# Nanobody changes at a strand and its flanking helices in a 2-hydroxyacid dehydrogenase domain protein

A methionine, nonpolar and flexible, sits on a strand just two positions from a charged glutamate, in a site that also takes in nearby helices and the end of the chain. The target is a D-isomer specific 2-hydroxyacid dehydrogenase catalytic domain-containing protein from Actinomycetota, and the sequence used may be a single domain of it. Every structure and binding outcome described here is computed, not measured.

Target sequence: MSVVAYAPDLIDRSKLSAAAPELRFVNRPGDLAAAAVGAELVVVDLARPGVLEVLAEVTAVARVIGFGSHVDRATLEQADAAGCEAMPRSQFFRSLGELLSP

Starting binder, a 125-residue nanobody: QVQLQESGGGLVQAGGSLRLSCTTSGFRSLISTLSWFRQAPGEEREFVGEIKVFLEITRYADSVKGRFTISRDNAKNTFYLQMNSLKTEDTAVYYCARPDRGVGDRYNPAVYDPWGQGTQVTVSS

Here is the predicted structure of the unmutated complex.
Amino acid sequence: MSVVAYAPDLIDRSKLSAAAPELRFVNRPGDLAAAAVGAELVVVDLARPGVLEVLAEVTAVARVIGFGSHVDRATLEQADAAGCEAMPRSQFFRSLGELLSP
Amino acid sequence: QVQLQESGGGLVQAGGSLRLSCTTSGFRSLISTLSWFRQAPGEEREFVGEIKVFLEITRYADSVKGRFTISRDNAKNTFYLQMNSLKTEDTAVYYCARPDRGVGDRYNPAVYDPWGQGTQVTVSS
């Protein structure tokens, strides 16, 4: 499965790479829409500056799952409104194998 | 890759209740949004309601609000549509479906894939 991710945290990147060894990382939110073309899934850290602003553009071309703080309902709901499948961070990483397995 | 299967349809008298099930299976069976649609003979598929599992939000078409409830049993990978106070105009084939990506237009059947096979609900007067 072709997966593109924006997740700057090093531990998060390690977990993502273990679950999807062929996953590609982008270094900036502004690179997401171009990288998403042809991707089966895009994964984003919703807590990072700039991510919410680009979501609508990315969801127009790919399925997007975003993880964020469970106490930050505003961010999760804003991501959902932009077409992103938003979920709490703990739920995302608990389900990671299921979400990213071919 | 995810597969959806509806069940629980049947014949019921007006004013009665019926509970439909949508069982999920297959690789990547985890679903964050599941929707119910219905299609009466000669009509287009009509949005009934949705559940956003991780946000704990439900939304319903005005025609069923207050009478229908969507819920989920996480342990069974099953979603439910509880239909109360049924009317003859609720007669239709009921489908569960997952949005293919982004749910910008929840009312548009074209943005959903996959679909279940459907289950018939018939409400007699």

Numbering is sequential along each chain and follows no antibody scheme. At the start, the binder's CDR1 loop meets target Glu85, Glu98, Leu99 and Pro102. CDR2 covers target Arg73, Leu76, Asp80, Met87 and Gln91, while CDR3 reaches target Val61.

## Ser32Val

This variant models Ser32Val, which appears to enhance predicted binding. In CDR1, the serine hydrogen-bonds to target Glu85, whereas the valine rests against both Glu85 and Met87. Binder Thr33 now hydrogen-bonds to that glutamate. In CDR3, Gly102 gains a backbone hydrogen bond with target Thr59, and binder Arg101 loses its bond to target Val61.

A small nonpolar side chain probably suits the methionine, while the neighboring threonine satisfies the glutamate. The change is carried forward.

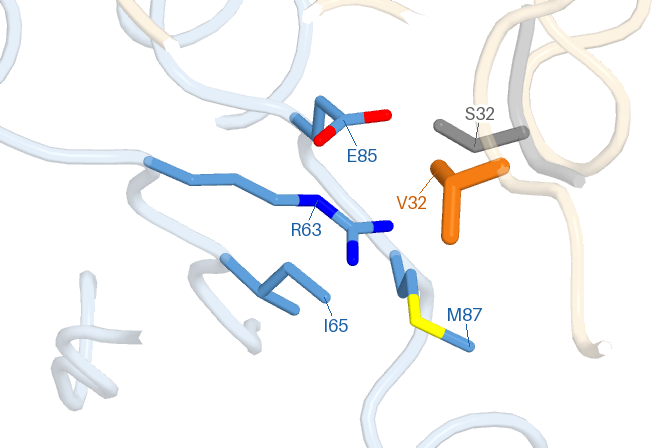
Ser32Val, with the old side chain in gray, the new one in orange, and target Arg63, Ile65, Glu85 and Met87 in blue. In every panel, a dashed line is a polar contact in that particular model; the description keeps to bonds found in a majority of the models.

## Val111Tyr

What Val111Tyr produces is tighter predicted binding than the best design so far. Neither side chain at this CDR3 position makes lasting contact with the target, although binder Ser29 and Leu30 gain backbone hydrogen bonds with target Glu98. Direct contacts do not explain the gain, which may arise through the shape of the loops. Tyr111 is kept alongside Val32.

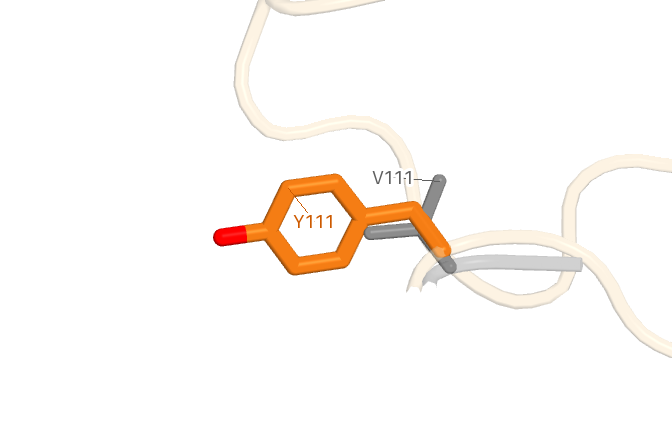
Val111Tyr, with no target residue near enough to draw.

## Arg28Lys and Val32Arg

If Arg28Lys and Val32Arg are applied, binding is predicted to go down sharply. Binder Arg28 lies against target Met1 and hydrogen-bonds to the backbone of target Ser101, but the lysine finds no stable partner. Binder Arg32 forms a salt bridge with target Glu85, trades target Met87 for Leu99, and comes close to the positive charge of target Arg63.

The binder shifts on the target and loses further CDR1 contacts. A long cation may fit poorly where the valine sat, though either change could be responsible. Neither is kept.

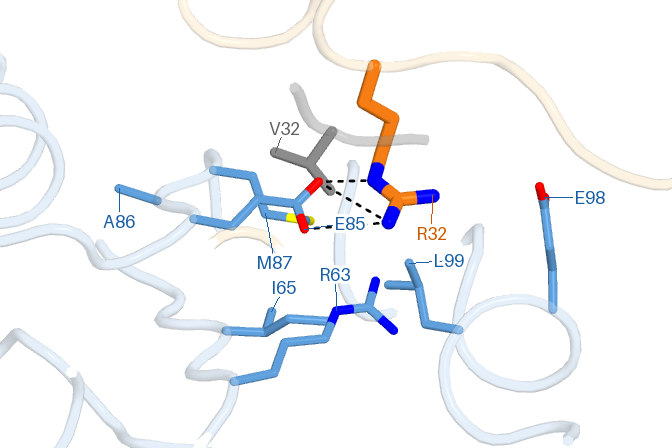
Val32Arg among target Arg63, Glu85, Met87 and Leu99.

## Arg28Asn

With Arg28Asn, the binder likely ranks below the best design so far in predicted binding. The asparagine only grazes target Glu98, giving up the arginine's contacts with target Met1 and Ser101. Binder Phe27 also leaves target Pro102, and backbone hydrogen bonds to target Glu98 and Arg63 are lost. Asparagine seems too short to reach the ends of the target chain, so Arg28 stays.

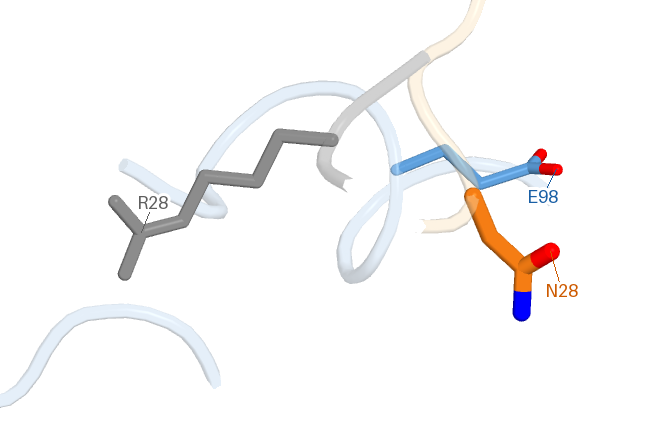
Arg28Asn near target Glu98, with the old binder laid onto the new pose.

## Phe54Tyr and Ile57Tyr

Here the binder carries Phe54Tyr and Ile57Tyr, and it roughly matches the best design so far in predicted binding. In CDR2, Tyr54 keeps the phenylalanine's contacts with target Met87 and Gln91 and adds target Pro88. Binder Tyr57 hydrogen-bonds to target Asp80, where the isoleucine only brushed target Arg73.

Binder Thr33 loses its side-chain bond to target Glu85, so gains and losses may cancel. The pair is not adopted.

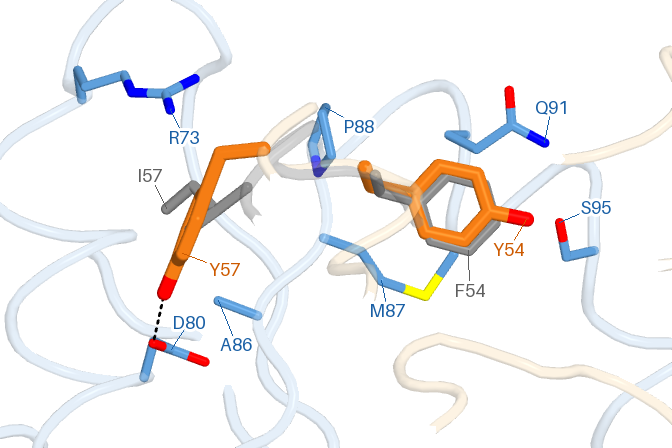
Phe54Tyr and Ile57Tyr with target Arg73, Asp80, Met87, Pro88 and Gln91.

## Arg98Tyr and Gly104Ala

Modeled in this case are Arg98Tyr and Gly104Ala, which appear to impair binding severely. Binder Arg98 lies against target Arg63 despite their shared charge, and the tyrosine replaces that contact with a hydrogen bond. Binder position 104 only skims the surface around target Gly83, whether as glycine or alanine.

CDR1 loses contacts with target Met1, Met87 and Glu98, suggesting that changes in CDR3 can unsettle the other side of the interface. The effects of the two changes cannot be separated, and both are dropped.

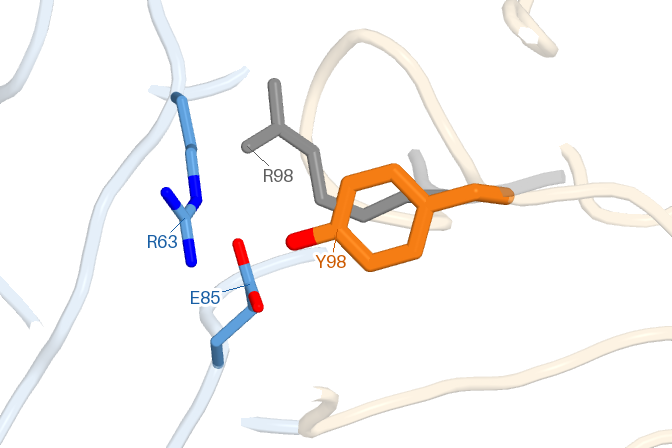
Arg98Tyr beside target Arg63 and Glu85.

## Gly102Ser

Gly102Ser produces much weaker predicted binding. The glycine sits lightly against target Thr59 and Gly83, while the serine presses on Gly83 and hydrogen-bonds to target Thr59, Gly83 and Glu85.

These local gains come with the loss of CDR1 contacts at target Met87, Glu98 and Pro102. Even a small side chain may alter how CDR3 settles, at a cost the new bonds do not repay. The glycine stays.

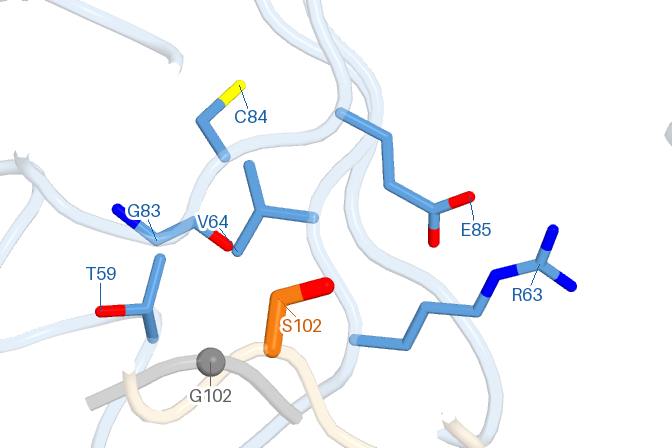
Gly102Ser with target Thr59, Arg63, Gly83 and Glu85.

## Arg98Glu

If Arg98Glu is applied, predicted binding falls steeply. The glutamate turns the like-charge pairing with target Arg63 into a salt bridge, and binder Leu55 gains contact with target Ala86. However, CDR1 loses contacts with target Met1, Glu98 and Pro102.

Both replacements at binder position 98 offer target Arg63 a polar partner, and both variants fare badly. The arginine may help hold the binder's loops in place, and it is retained.

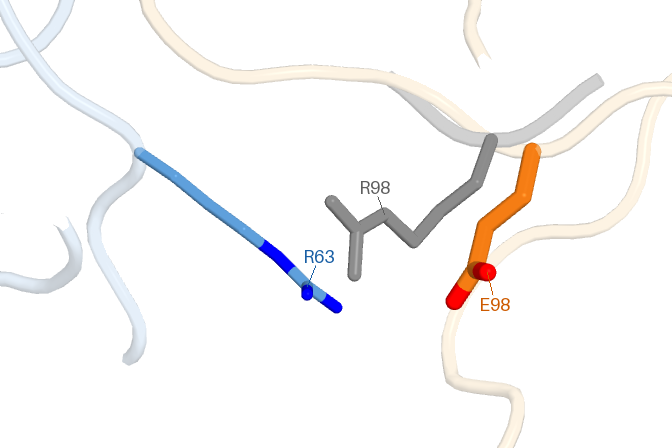
Arg98Glu next to target Arg63.

## Phe27Val and Asp100Asn

With Phe27Val and Asp100Asn, the binder likely ranks above the best design so far in predicted binding. Binder Val27 touches target Pro102 as the phenylalanine did, and binder Asn100 keeps the aspartate's backbone hydrogen bond with target Arg63. Elsewhere, binder Leu55 gains packing against target Arg73.

Such similar contacts do little to explain the gain, which could come from less bulk in CDR1, the removal of a charge in CDR3, or both. The two changes are carried forward with Val32 and Tyr111.

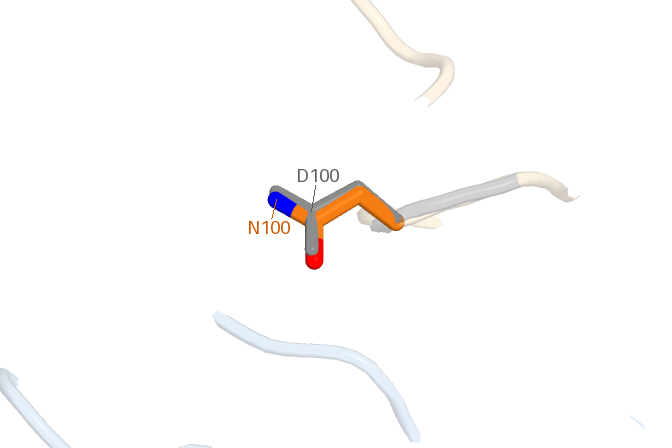
Asp100Asn, with no target residue close enough to be drawn.

## Phe54Thr

This variant carries Phe54Thr and is predicted to underperform the best design so far. The phenylalanine ring spans target Met87, Pro88 and Gln91. Of these, threonine retains only Met87, while adding a hydrogen bond to the backbone of target Ala86. Binder Thr33 also loses its side-chain bond to target Glu85. The new polar contact probably cannot replace the broad face of a ring, so Phe54 remains.

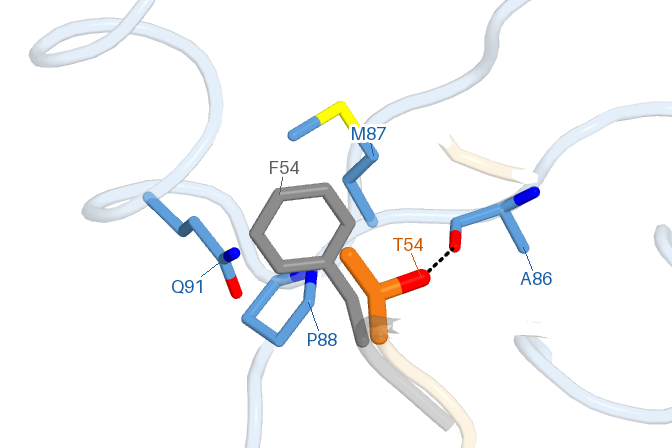
Phe54Thr against target Ala86, Met87, Pro88 and Gln91.

## Leu30Phe and Val103Lys

The changes modeled here are Leu30Phe and Val103Lys, and they appear to impair binding greatly. Like the leucine, binder Phe30 contacts target Met87, Ser95, Glu98 and Leu99, but the backbone bonds from binder positions 29 and 30 to target Glu98 disappear. Binder Lys103 rests on target Ala60, as the valine did.

The larger ring may push the CDR1 backbone away, although the lysine could also contribute. Neither change is kept.

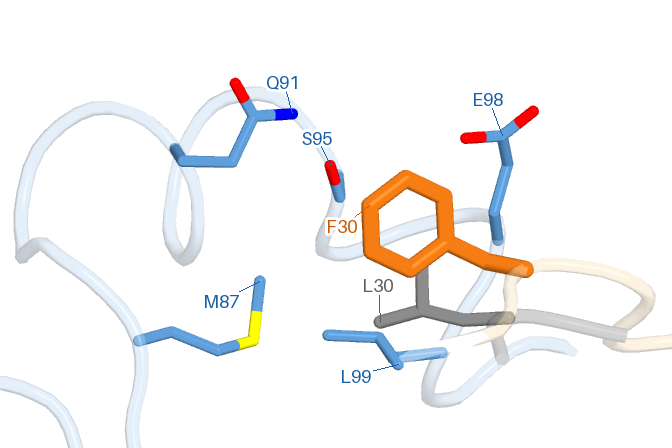
Leu30Phe among target Met87, Ser95, Glu98 and Leu99.

## Leu30Arg and Arg101Val

What Leu30Arg and Arg101Val produce is far weaker predicted binding. Binder Arg30 gains a hydrogen bond to target Ser95 and a salt bridge with target Glu98. It also approaches the positive target Arg94, and gives up the leucine's contact with target Met87 and backbone bond with target Glu98.

In CDR3, Arg101 lies against target Val61 and Ala62, which the shorter valine hardly reaches. Lost packing in either loop could account for the result, and both changes are set aside.

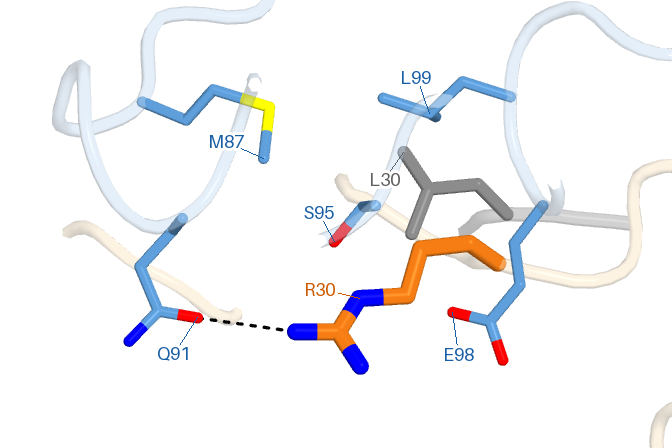
Leu30Arg with target Met87, Gln91, Ser95, Glu98 and Leu99.

## Phe54Lys

If Phe54Lys is applied, binding is expected to drop a long way. The lysine still touches target Met87 but loses the ring's contacts with target Pro88 and Gln91. Binder Leu30 also comes away from target Met87 and Ser95, and binder Ser29 loses its bond with target Glu98. A flexible, charged chain seems a poor substitute for a ring on this largely nonpolar patch, and Phe54 stays.

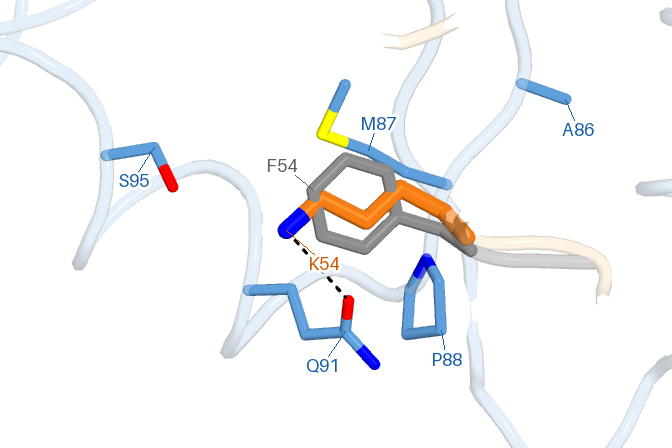
Phe54Lys near target Met87, Pro88 and Gln91.

## Arg28Thr

With Arg28Thr, the binder likely ranks far below the best design so far in predicted binding. In that design, the arginine lies along target Met1, Leu99 and Leu100, whereas threonine holds on to nothing. Binder Val27 leaves target Pro102, and binder Leu30 loses its contact with target Ser95 and backbone bond with target Glu98.

As with asparagine, the losses spread to neighbors, suggesting that the arginine anchors this stretch of CDR1. It is retained.

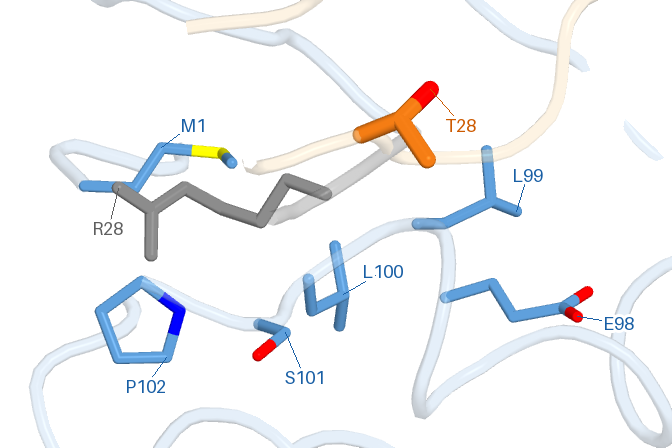
Arg28Thr with target Met1, Leu99, Leu100 and Pro102.

## Leu30Arg and Leu55Met

Here the binder carries Leu30Arg and Leu55Met, and it underperforms the best design so far in predicted binding. Binder Arg30 again hydrogen-bonds to target Ser95 and loses target Met87, though this time the backbone bond with target Glu98 survives.

Binder Met55 keeps the backbone bond to target Arg73 and contact with target Leu76, but trades packing on target Arg73 and Asp80 for Glu77. Binder Phe54 slips off target Pro88. Either leucine may fit its patch better than the longer replacement does, and both are kept.

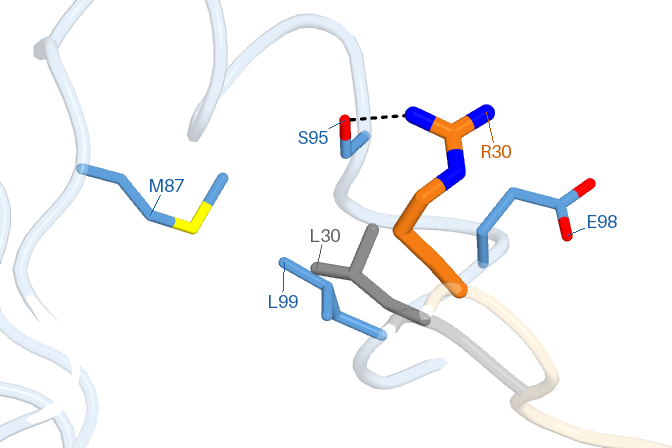
Leu30Arg beside target Met87, Ser95, Glu98 and Leu99.

## Thr33Gln

This variant models Thr33Gln, which appears to impair predicted binding severely. The threonine hydrogen-bonds to target Glu85 through both backbone and side chain, while the glutamine merely rests against it. CDR1 contacts with target Met87, Ser95 and Glu98 are also lost, although binder Arg28 gains a bond to target Ser101. Glutamine is probably too long to reproduce the close bonding geometry, so Thr33 stays.

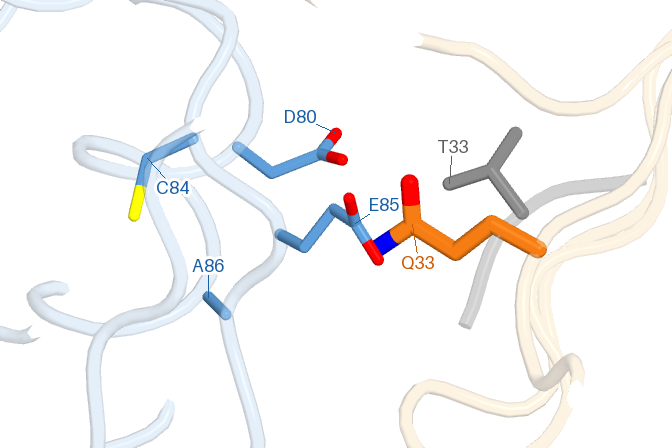
Thr33Gln with target Asp80, Cys84, Glu85 and Ala86.

## Ser32Val, Val111Tyr, Phe27Val and Asp100Asn together

The best design overall carries these four changes. It is predicted to bind far better than the starting design, and its interface is modeled with confidence.

Final sequence: QVQLQESGGGLVQAGGSLRLSCTTSGVRSLIVTLSWFRQAPGEEREFVGEIKVFLEITRYADSVKGRFTISRDNAKNTFYLQMNSLKTEDTAVYYCARPNRGVGDRYNPAYYDPWGQGTQVTVSS

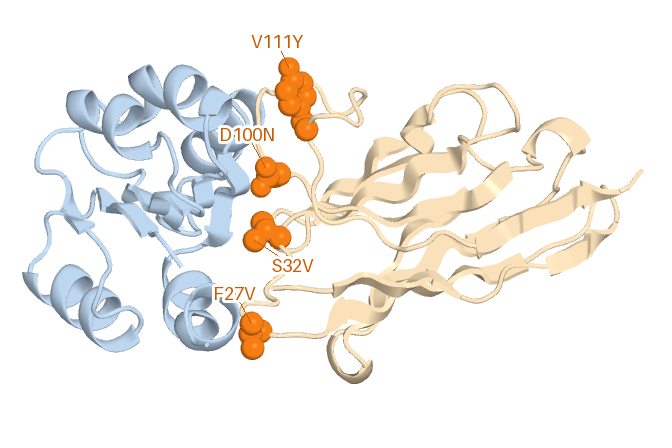
The whole final complex, with the target in pale blue, the binder in pale orange, and side chains that differ from the start as orange spheres.

## What this target wants from a binder

The predictions favor nonpolar cover for target Met87, supplied by binder Val32, Leu30 and an aromatic ring at position 54. The case for Leu30 is less direct, since it is never changed alone. Beside this patch, target Glu85 is well served by the short hydroxyl side chain and backbone of binder Thr33.

Around that center, the models favor binder Arg28 reaching the target's chain ends, and the backbone of binder positions 29 and 30 bonding with target Glu98. In CDR2, Leu55 lies on target Arg73, Leu76 and Asp80, and binder Lys52, which is never varied, forms a salt bridge with that aspartate. CDR3 does best with Arg98 retained and no side chain at position 102. Binder Tyr111 seems to help indirectly, while Val27 and Asn100 are supported only as a pair.

The predictions argue against shortening binder Arg28, lengthening Thr33, or replacing the ring at position 54 with a small polar or charged side chain. Variants with more bulk or charge at binder position 30, or arginine at 32, also fare poorly, though each includes a second change. Above all, they disfavor a new salt bridge or hydrogen bond that comes at the expense of CDR1's hold on target Met87, Glu98 and the chain ends.